A tryptophan, the only one at the site we will be looking at, sat on a helix among leucines, alanines and a tyrosine, not far from a strand rich in arginine. That surface belonged to our target, a nucleoside triphosphate pyrophosphatase from Planctomycetota, or possibly one domain of it.

Here is the target sequence: MHLTLASTSPRRRQLLEEASIPHDVRPSGIDDGRLTPGRCTPAEWVTALAYLKAAATARQSDLADGTLVLGADTVCVHDGRILGQPRDEDDAERMLRTMADTTHEVFTGVALICPRTRRRRMFPDRSVVTVGALTDTQIADYLATGLWRGKAGAYNIAERLDAGWPITFEGTMDSIMGLPIERARQSAATFA

And here is the starting design, a 64-residue minibinder: MDIEKEFKKTLILIYIMFDNKEEFAEMFDEDDDDNEVDFKELFDKIDEMTDEKLEIMLKLLREA

Predicted complex (target, then binder):
Amino acid sequence: MHLTLASTSPRRRQLLEEASIPHDVRPSGIDDGRLTPGRCTPAEWVTALAYLKAAATARQSDLADGTLVLGADTVCVHDGRILGQPRDEDDAERMLRTMADTTHEVFTGVALICPRTRRRRMFPDRSVVTVGALTDTQIADYLATGLWRGKAGAYNIAERLDAGWPITFEGTMDSIMGLPIERARQSAATFA
Amino acid sequence: MDIEKEFKKTLILIYIMFDNKEEFAEMFDEDDDDNEVDFKELFDKIDEMTDEKLEIMLKLLREA
Repeated sequence: MHLTLASTSPRRRQLLEEASIPHDVRPSGIDDGRLTPGRCTPAEWVTALAYLKAAATARQSDLADGTLVLGADTVCVHDGRILGQPRDEDDAERMLRTMADTTHEVFTGVALICPRTRRRRMFPDRSVVTVGALTDTQIADYLATGLWRGKAGAYNIAERLDAGWPITFEGTMDSIMGLPIERARQSAATFA
Repeated sequence: MDIEKEFKKTLILIYIMFDNKEEFAEMFDEDDDDNEVDFKELFDKIDEMTDEKLEIMLKLLREA
């Protein structure tokens, strides 16, 4: 089976590379900005988006026989609400202060589709992240870096752990960063 | 691609595959292969549904 990633996420590509999983990339072309979660749970929402991306790529022409398409989506959830990317620095500060000294969840949806056989698997993976107290100086210094731009929840967990932020988590680092590698590998093996 | 229609089809698949929302996470890892659900036939039936039928189906599945 040849793995095709239906995502342009640099983090997901990096996670696959670090795991030595051969793959190529075929973007899904999905503009999900027109969709809203509605009454979906975070798990349902993120799994549906992962599947939609995989399905869109699986319909493309010129896919080789034995292709397995991998779609994924990741959301940060606090107090039952999905946190998007910060609009500006003030929004980033608000998000960080909301998550400081409390717990939030990260859901990553995974979908696998074999276009030739039309076999499909999908699942969510849930992680729980606890951020301790952050000082005003820690927040201000981070905001000044601009590294909050483009990140759901305004931060990257691996980066902030390396910077000494008081973060603990239940689940797996790779799922929090965008793709639960071991679960994805186990699921992919069922297509053999 | 009509992304809104495809999203509805996807939600129907999720609700059917995970027919007990309280146990959603536990059902992800197991048993769909052992239960021999014909996903190809299921996907084909959903793919043929009209927007009206998709909406009716979603309302029924969400309330169940």

None of these binders was made or tested, so every structure and binding effect you will hear about is a prediction.

At the outset, the binder's first helix lay against the target helix bearing that tryptophan, W45. Its third helix reached the target's strand at R118 and R120, and its fourth formed a salt bridge to the target's E44. A script chose the replacements, and each variant was built on the best design so far, which I'll call the current lead.

We began with E4R, in the binder's first helix, where the glutamate had formed a salt bridge with target R34. Versus the starting design, predicted binding was stronger. The new arginine sat near the like charge of R34, which hardly explains a gain. Elsewhere, though, binder F7 picked up target L52 and binder F18 picked up target T47, while binder I3 left L52, so the helix may have settled more favorably. E4R was carried forward.

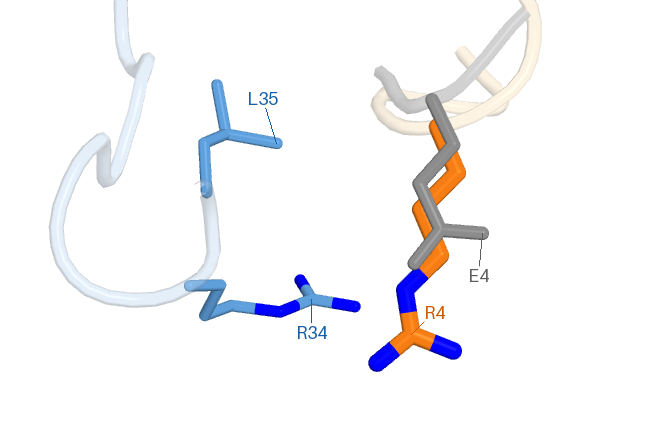
E4R beside target R34 and L35, with the old side chain in gray, the new one in orange and the target's residues in blue. These views use one predicted model apiece and draw its polar contacts as dashes; the text goes by what most predictions agree on, which may be fewer bonds.

Next came R62W, in the fourth helix. This arginine had rested against target R39, hydrogen-bonded to it through the backbone, and formed the salt bridge to target E44. Against the current lead, the variant lost heavily on predicted affinity. Tryptophan still leaned on R39, but the hydrogen bond and salt bridge were gone, and contacts along the first helix were reshuffled. A neutral ring probably could not stand in for a positive charge beside E44.

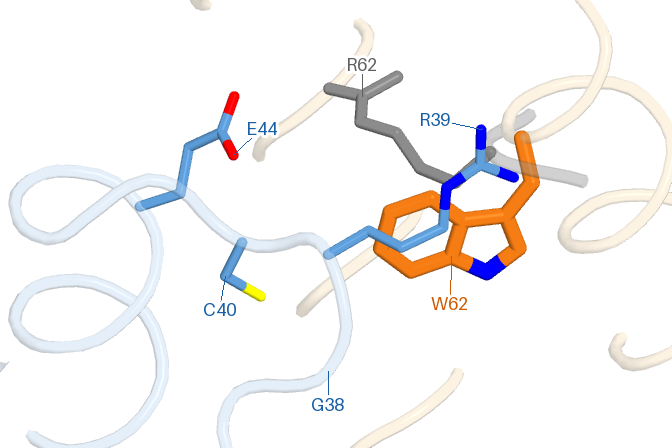
R62W with target G38, R39, C40 and E44.

F7Y and F18Y arrived together, both in the first helix. Binder F7 had nestled against target L35, W45 and L52, and binder F18 against target A43, E44, T47 and P124. In their presence, modelled binding appeared greatly diminished, and the binder could not be placed reliably. Burying a hydroxyl without a partner is costly, which may apply at either position, but we cannot divide the blame.

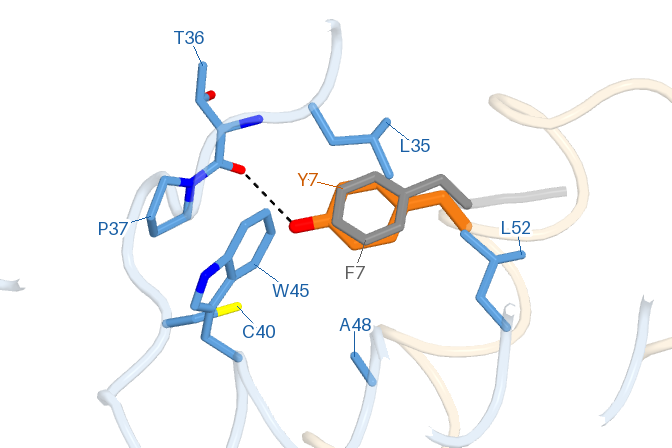
F7Y amid target residues including L35, W45, A48 and L52.

Another pair, D33Y and A64E, changed a binder loop and the chain's tail. D33 had made no lasting contact with the target, and A64 had only grazed target R39. Compared with the current lead, binding was predicted to be stronger. The tyrosine just brushed target R121, and the glutamate just brushed R39. A negative charge near that arginine could help, but such faint contacts explain little, and neither replacement can be credited alone. Both were kept.

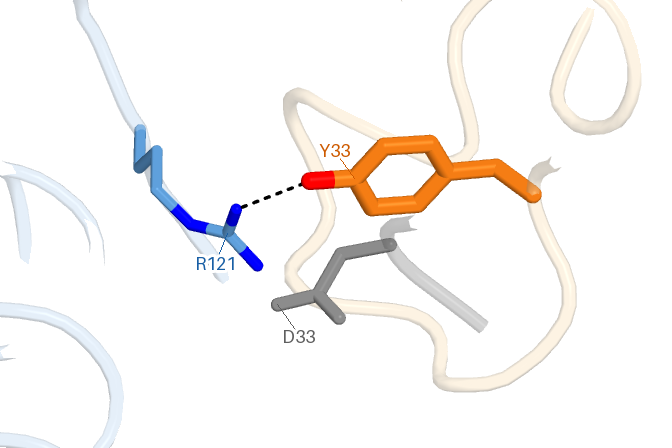
D33Y near target R121, with the old binder laid onto the new pose.

Then N35G was combined with R62W. Binder N35, in a loop, had no regular partner on the target, while R62 lay against target R39 and paired with target E44. The variant lost to the current lead by a wide margin on computed affinity, and no trustworthy arrangement of the complex emerged. R62W had already done harm alone, so the missing salt bridge could be explanation enough.

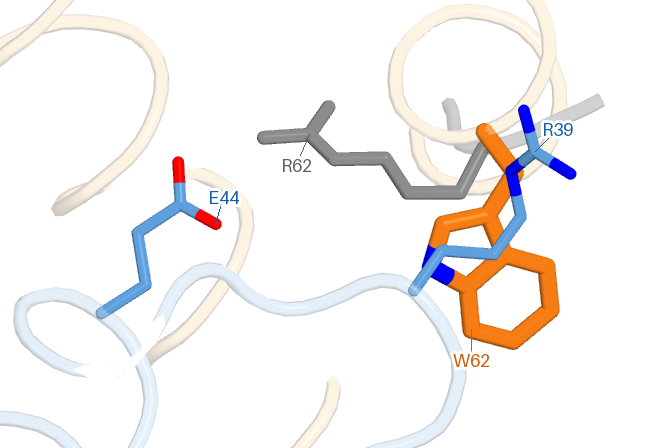
R62W with target R39 and E44.

I14H changed the middle of the first helix, where isoleucine had fitted against target E44, T47 and A48. With histidine present, predicted binding appeared sharply reduced, and the binder's position became uncertain. I would infer that this snug spot suited a branched hydrocarbon much better than a flat, polar ring whose nitrogens need partners.

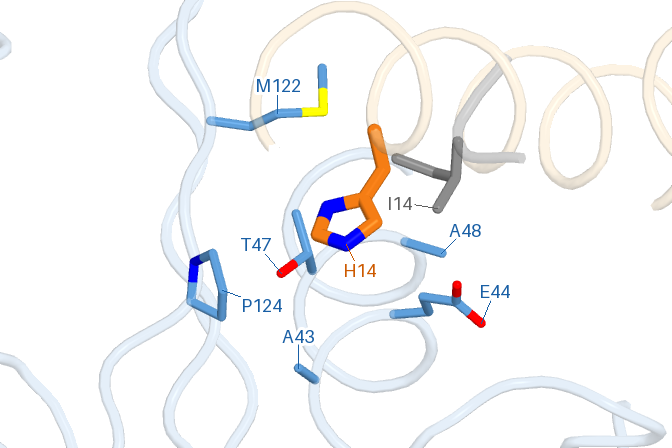
I14H among target residues including E44, T47, A48 and M122.

R4E restored the original glutamate, and it came with D29G. Binder R4 had by now been hydrogen-bonding to the backbone of target R34. Binder D29, in a loop, had touched target R121, F123 and S187 and formed a salt bridge with R121. Versus the current lead, modelled binding was stronger. Yet E4 made no persistent contact and G29 only skimmed R121, although binder I3 gained contact with target L35. The contacts don't account for this well. Glycine may have relaxed the loop, but neither replacement was tried alone here. Both went forward.

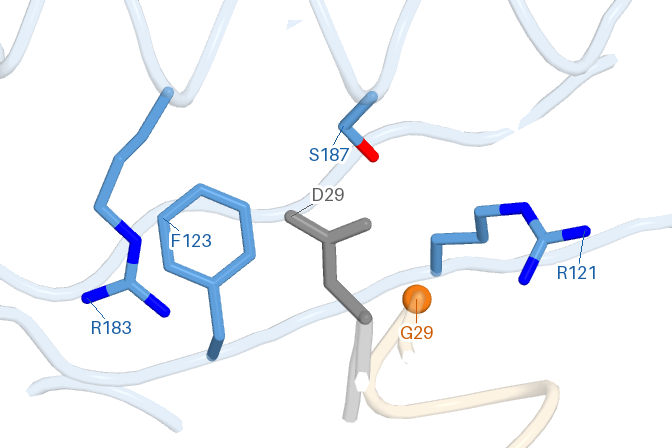
D29G with target R121, F123, R183 and S187.

On this new background, R62W was tried by itself. The arginine again held target R39, partly by a backbone hydrogen bond, and bridged to target E44. Against the current lead, the variant lost badly on predicted affinity, with no dependable docking. That strengthened the inference that the fourth helix relied on this long, positive side chain.

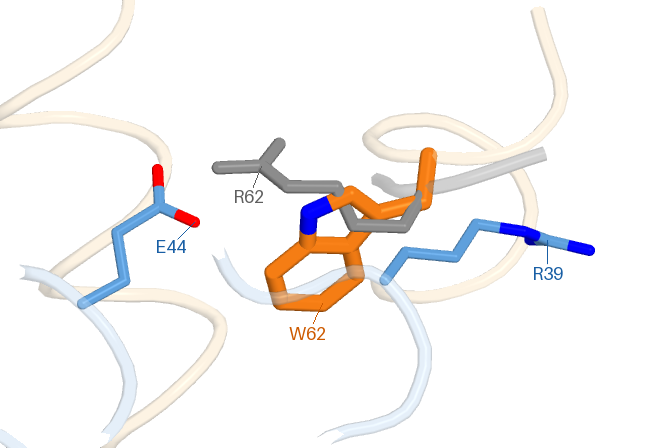
R62W beside target R39 and E44.

T10A trimmed a first-helix threonine that had sat against target A48 and Y51. In its presence, computed binding appeared much diminished. Alanine touched the same residues, but elsewhere contacts were traded: binder L11 gained target C40, for instance, while binder F18 lost target T47 and binder E26 lost its hydrogen bond to target R121. Perhaps threonine's extra bulk had held the helix at the proper spacing. The neighbors can stay the same while the fit changes.

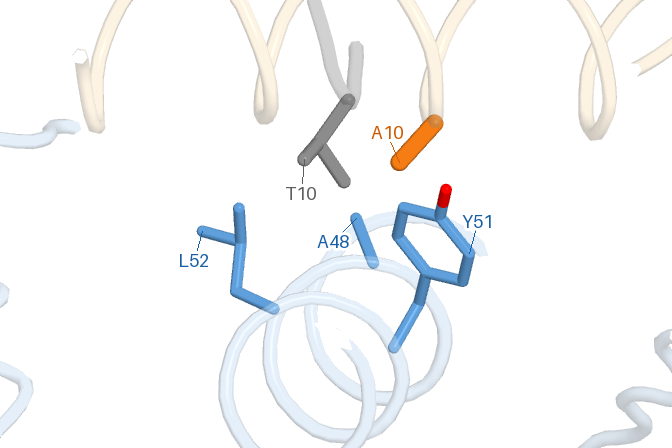
T10A with target A48, Y51 and L52.

I14H then returned, again replacing the isoleucine that lay on target E44, T47 and A48. Relative to the current lead, predicted binding was far weaker, and once more the complex had no convincing geometry. The intervening changes had apparently made this spot no more welcoming to a polar ring.

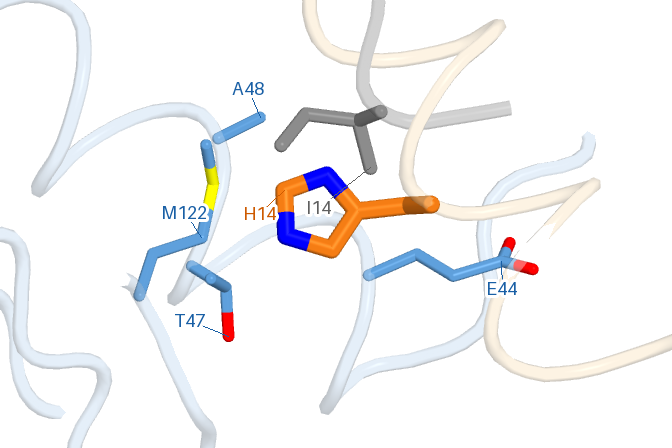
I14H with target E44, T47, A48 and M122.

D44A took us to the binder's third helix, where the aspartate had formed a salt bridge with target R118. This variant roughly tied with the current lead on predicted affinity, and the lead was retained. Alanine made no stable contact. Binder K40 also let go of R118, and binder E64 lost a salt bridge it had formed with target R39. Such charge pairs were probably worth little, as often happens where water competes for them.

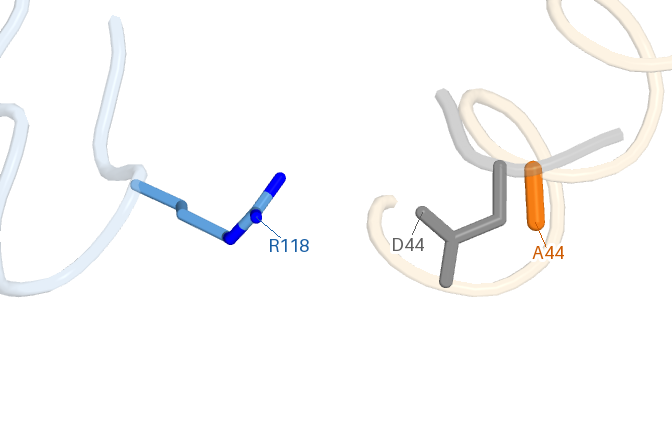
D44A beside target R118.

E30L changed a binder loop residue that had no consistent contact with the target. With leucine there, modelled binding appeared severely diminished. The leucine found no partner either, but the binder shifted. Binder E26 and M27 lost their backbone hydrogen bonds to target R121 and M122, binder E36 took up with R121 instead, and binder L13 left target Y51. The effect was presumably indirect, with a greasy residue changing the shape that the loop preferred.

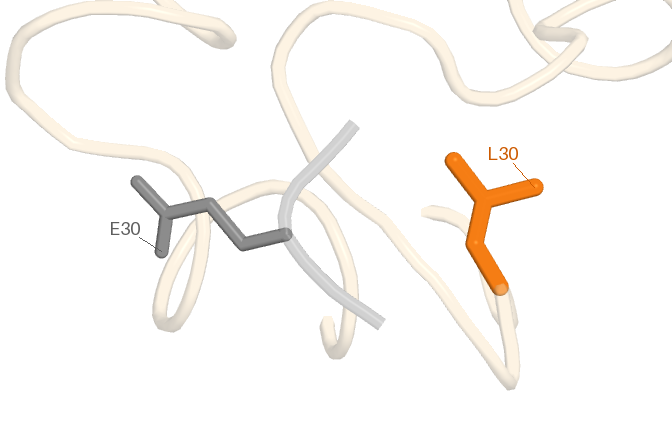
E30L, with the old binder laid onto the new pose and no target residue near enough to draw.

L13V and Y15I were made together in the first helix. Binder L13 had leaned on target Y51, and binder Y15 on target C40 and E44. Versus the current lead, computed binding was much weaker. Valine lost hold of the target, isoleucine kept only E44, and the binder moved, again giving up the backbone hydrogen bonds to target R121 and M122. Both new side chains were smaller and branched close to the backbone, so either might have spoiled reach or helix stability.

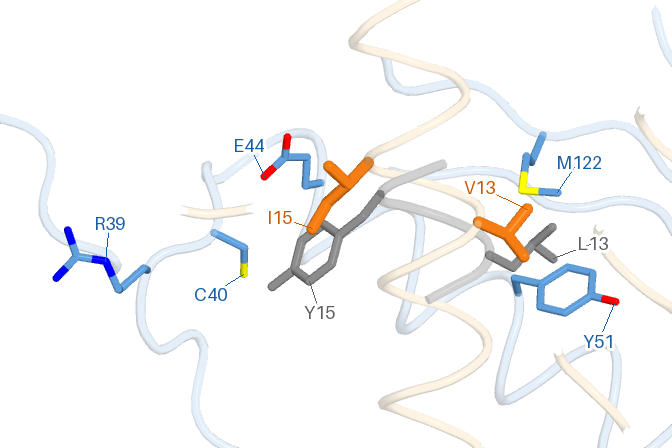
Y15I and L13V with target R39, C40, E44, Y51 and M122.

E63D shortened a residue in the binder's tail that had not been engaging the target. Against the current lead, the variant lost on predicted affinity, plainly though not drastically. The aspartate made only glancing contact with target R39, and the contacts offer no clear reason for the decline.

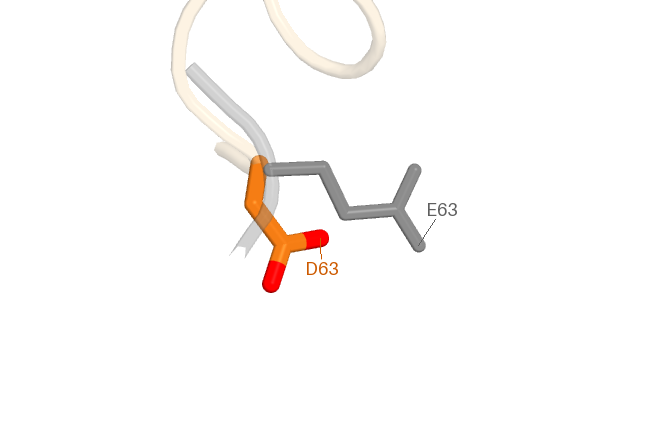
E63D, with no target residue close enough to be drawn.

I14H and R62W then appeared in one variant, replacing both the isoleucine against target E44, T47 and A48 and the arginine that held target R39 and E44. In their presence, predicted binding appeared greatly weakened, and no credible placement was found. Each had been damaging alone, and nothing suggested that one could compensate for the other.

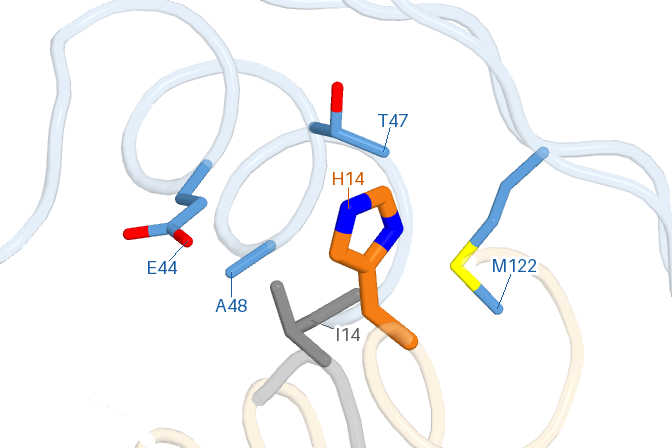
I14H alongside target E44, T47, A48 and M122.

L13V was also tried singly, shortening the leucine that rested on target Y51. Compared with the current lead, modelled binding was far weaker. Valine merely grazed target M122, and although binder F43 came into contact with Y51, that did not make up the loss. So L13V could do serious harm without Y15I, probably because valine could not reach the tyrosine and is less suited to a helix.

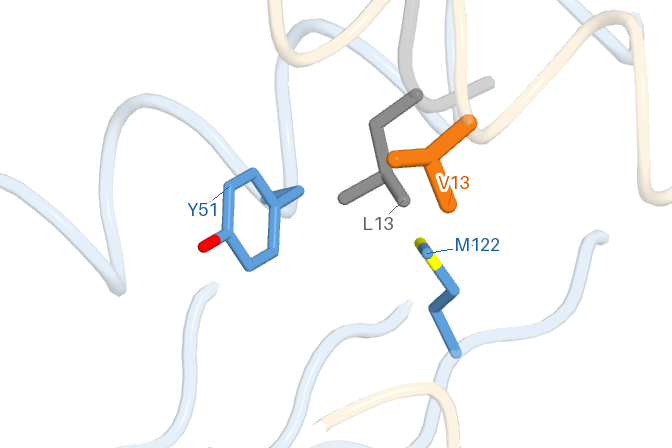
L13V with target Y51 and M122.

Another variant joined I14H to F39I. Binder I14 had been seated on target E44, T47 and A48, while binder F39, in the third helix, had no sustained target contact. The pair lost heavily to the current lead on computed affinity, leaving the binding mode unresolved. Histidine at position 14 could account for that, so we learned little about F39I.

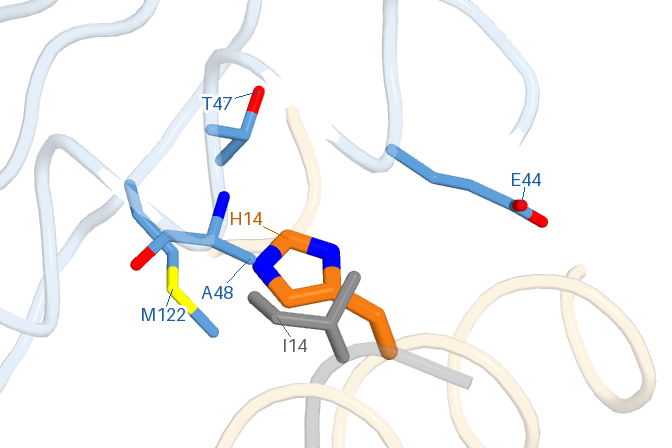
I14H shown against target E44, T47, A48 and M122.

E26M changed the second helix, where the glutamate had made a backbone hydrogen bond with target R121. With methionine present, predicted binding appeared much reduced. The new residue kept no steady hold on the target, and binder E64 lost its salt bridge to target R39. Methionine has the same backbone, so the side chain may have mattered indirectly, by positioning this segment or by complementing the positively charged strand.

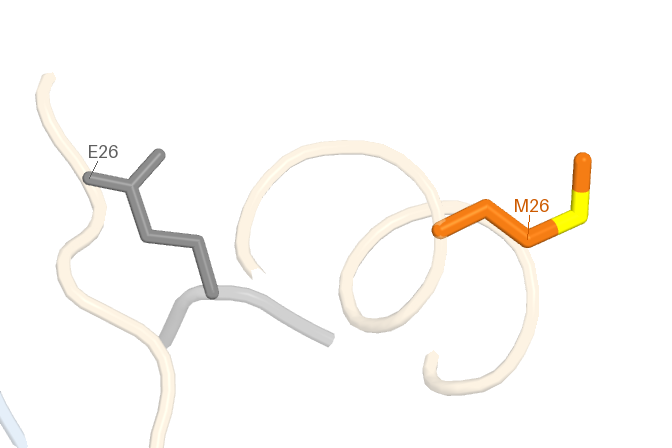
E26M, with the old binder laid onto the new pose and no target residue within drawing range.

The best design overall was therefore the one that emerged from R4E and D29G. It differed from the start by D29G, D33Y and A64E, position 4 having returned to glutamate. It was predicted to bind far better than the starting design, with a confidently modelled interface.

Here is its sequence: MDIEKEFKKTLILIYIMFDNKEEFAEMFGEDDYDNEVDFKELFDKIDEMTDEKLEIMLKLLREE

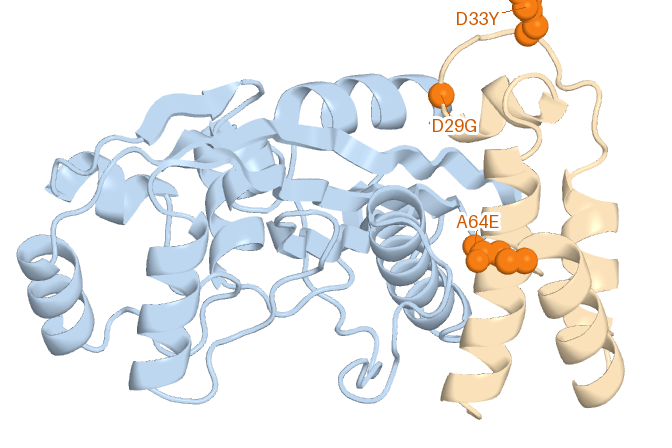
The whole final complex, with the target in pale blue, the binder in pale orange and the side chains that differ from the start as orange spheres.

So what did this target want? The predictions favored a closely fitted, largely hydrophobic first helix, with threonine at binder position 10 against target A48 and Y51, leucine at 13 reaching Y51, and isoleucine at 14 over target E44, T47 and A48. They also favored keeping phenylalanine at 7, by target L35 and W45, and at 18, by target T47 and P124, though those were only changed together. Shortening 10 or 13, or placing histidine at 14, was heavily penalized.

Around that core, the predictions favored arginine at binder position 62, pairing with target E44 and holding target R39, and consistently disfavored tryptophan there. They favored glutamate at 26, with the backbone hydrogen bonds from binder 26 and 27 to target R121 and M122 intact. The salt bridge from binder D44 to target R118 looked dispensable.

The modelled gains that survived came with changes at the margins: glycine at 29, tyrosine at 33 and glutamate at 64, none tested alone. Even there, the predictions argued against leucine at 30 and aspartate at 63, so a residue that hardly touched the target was not necessarily free to change.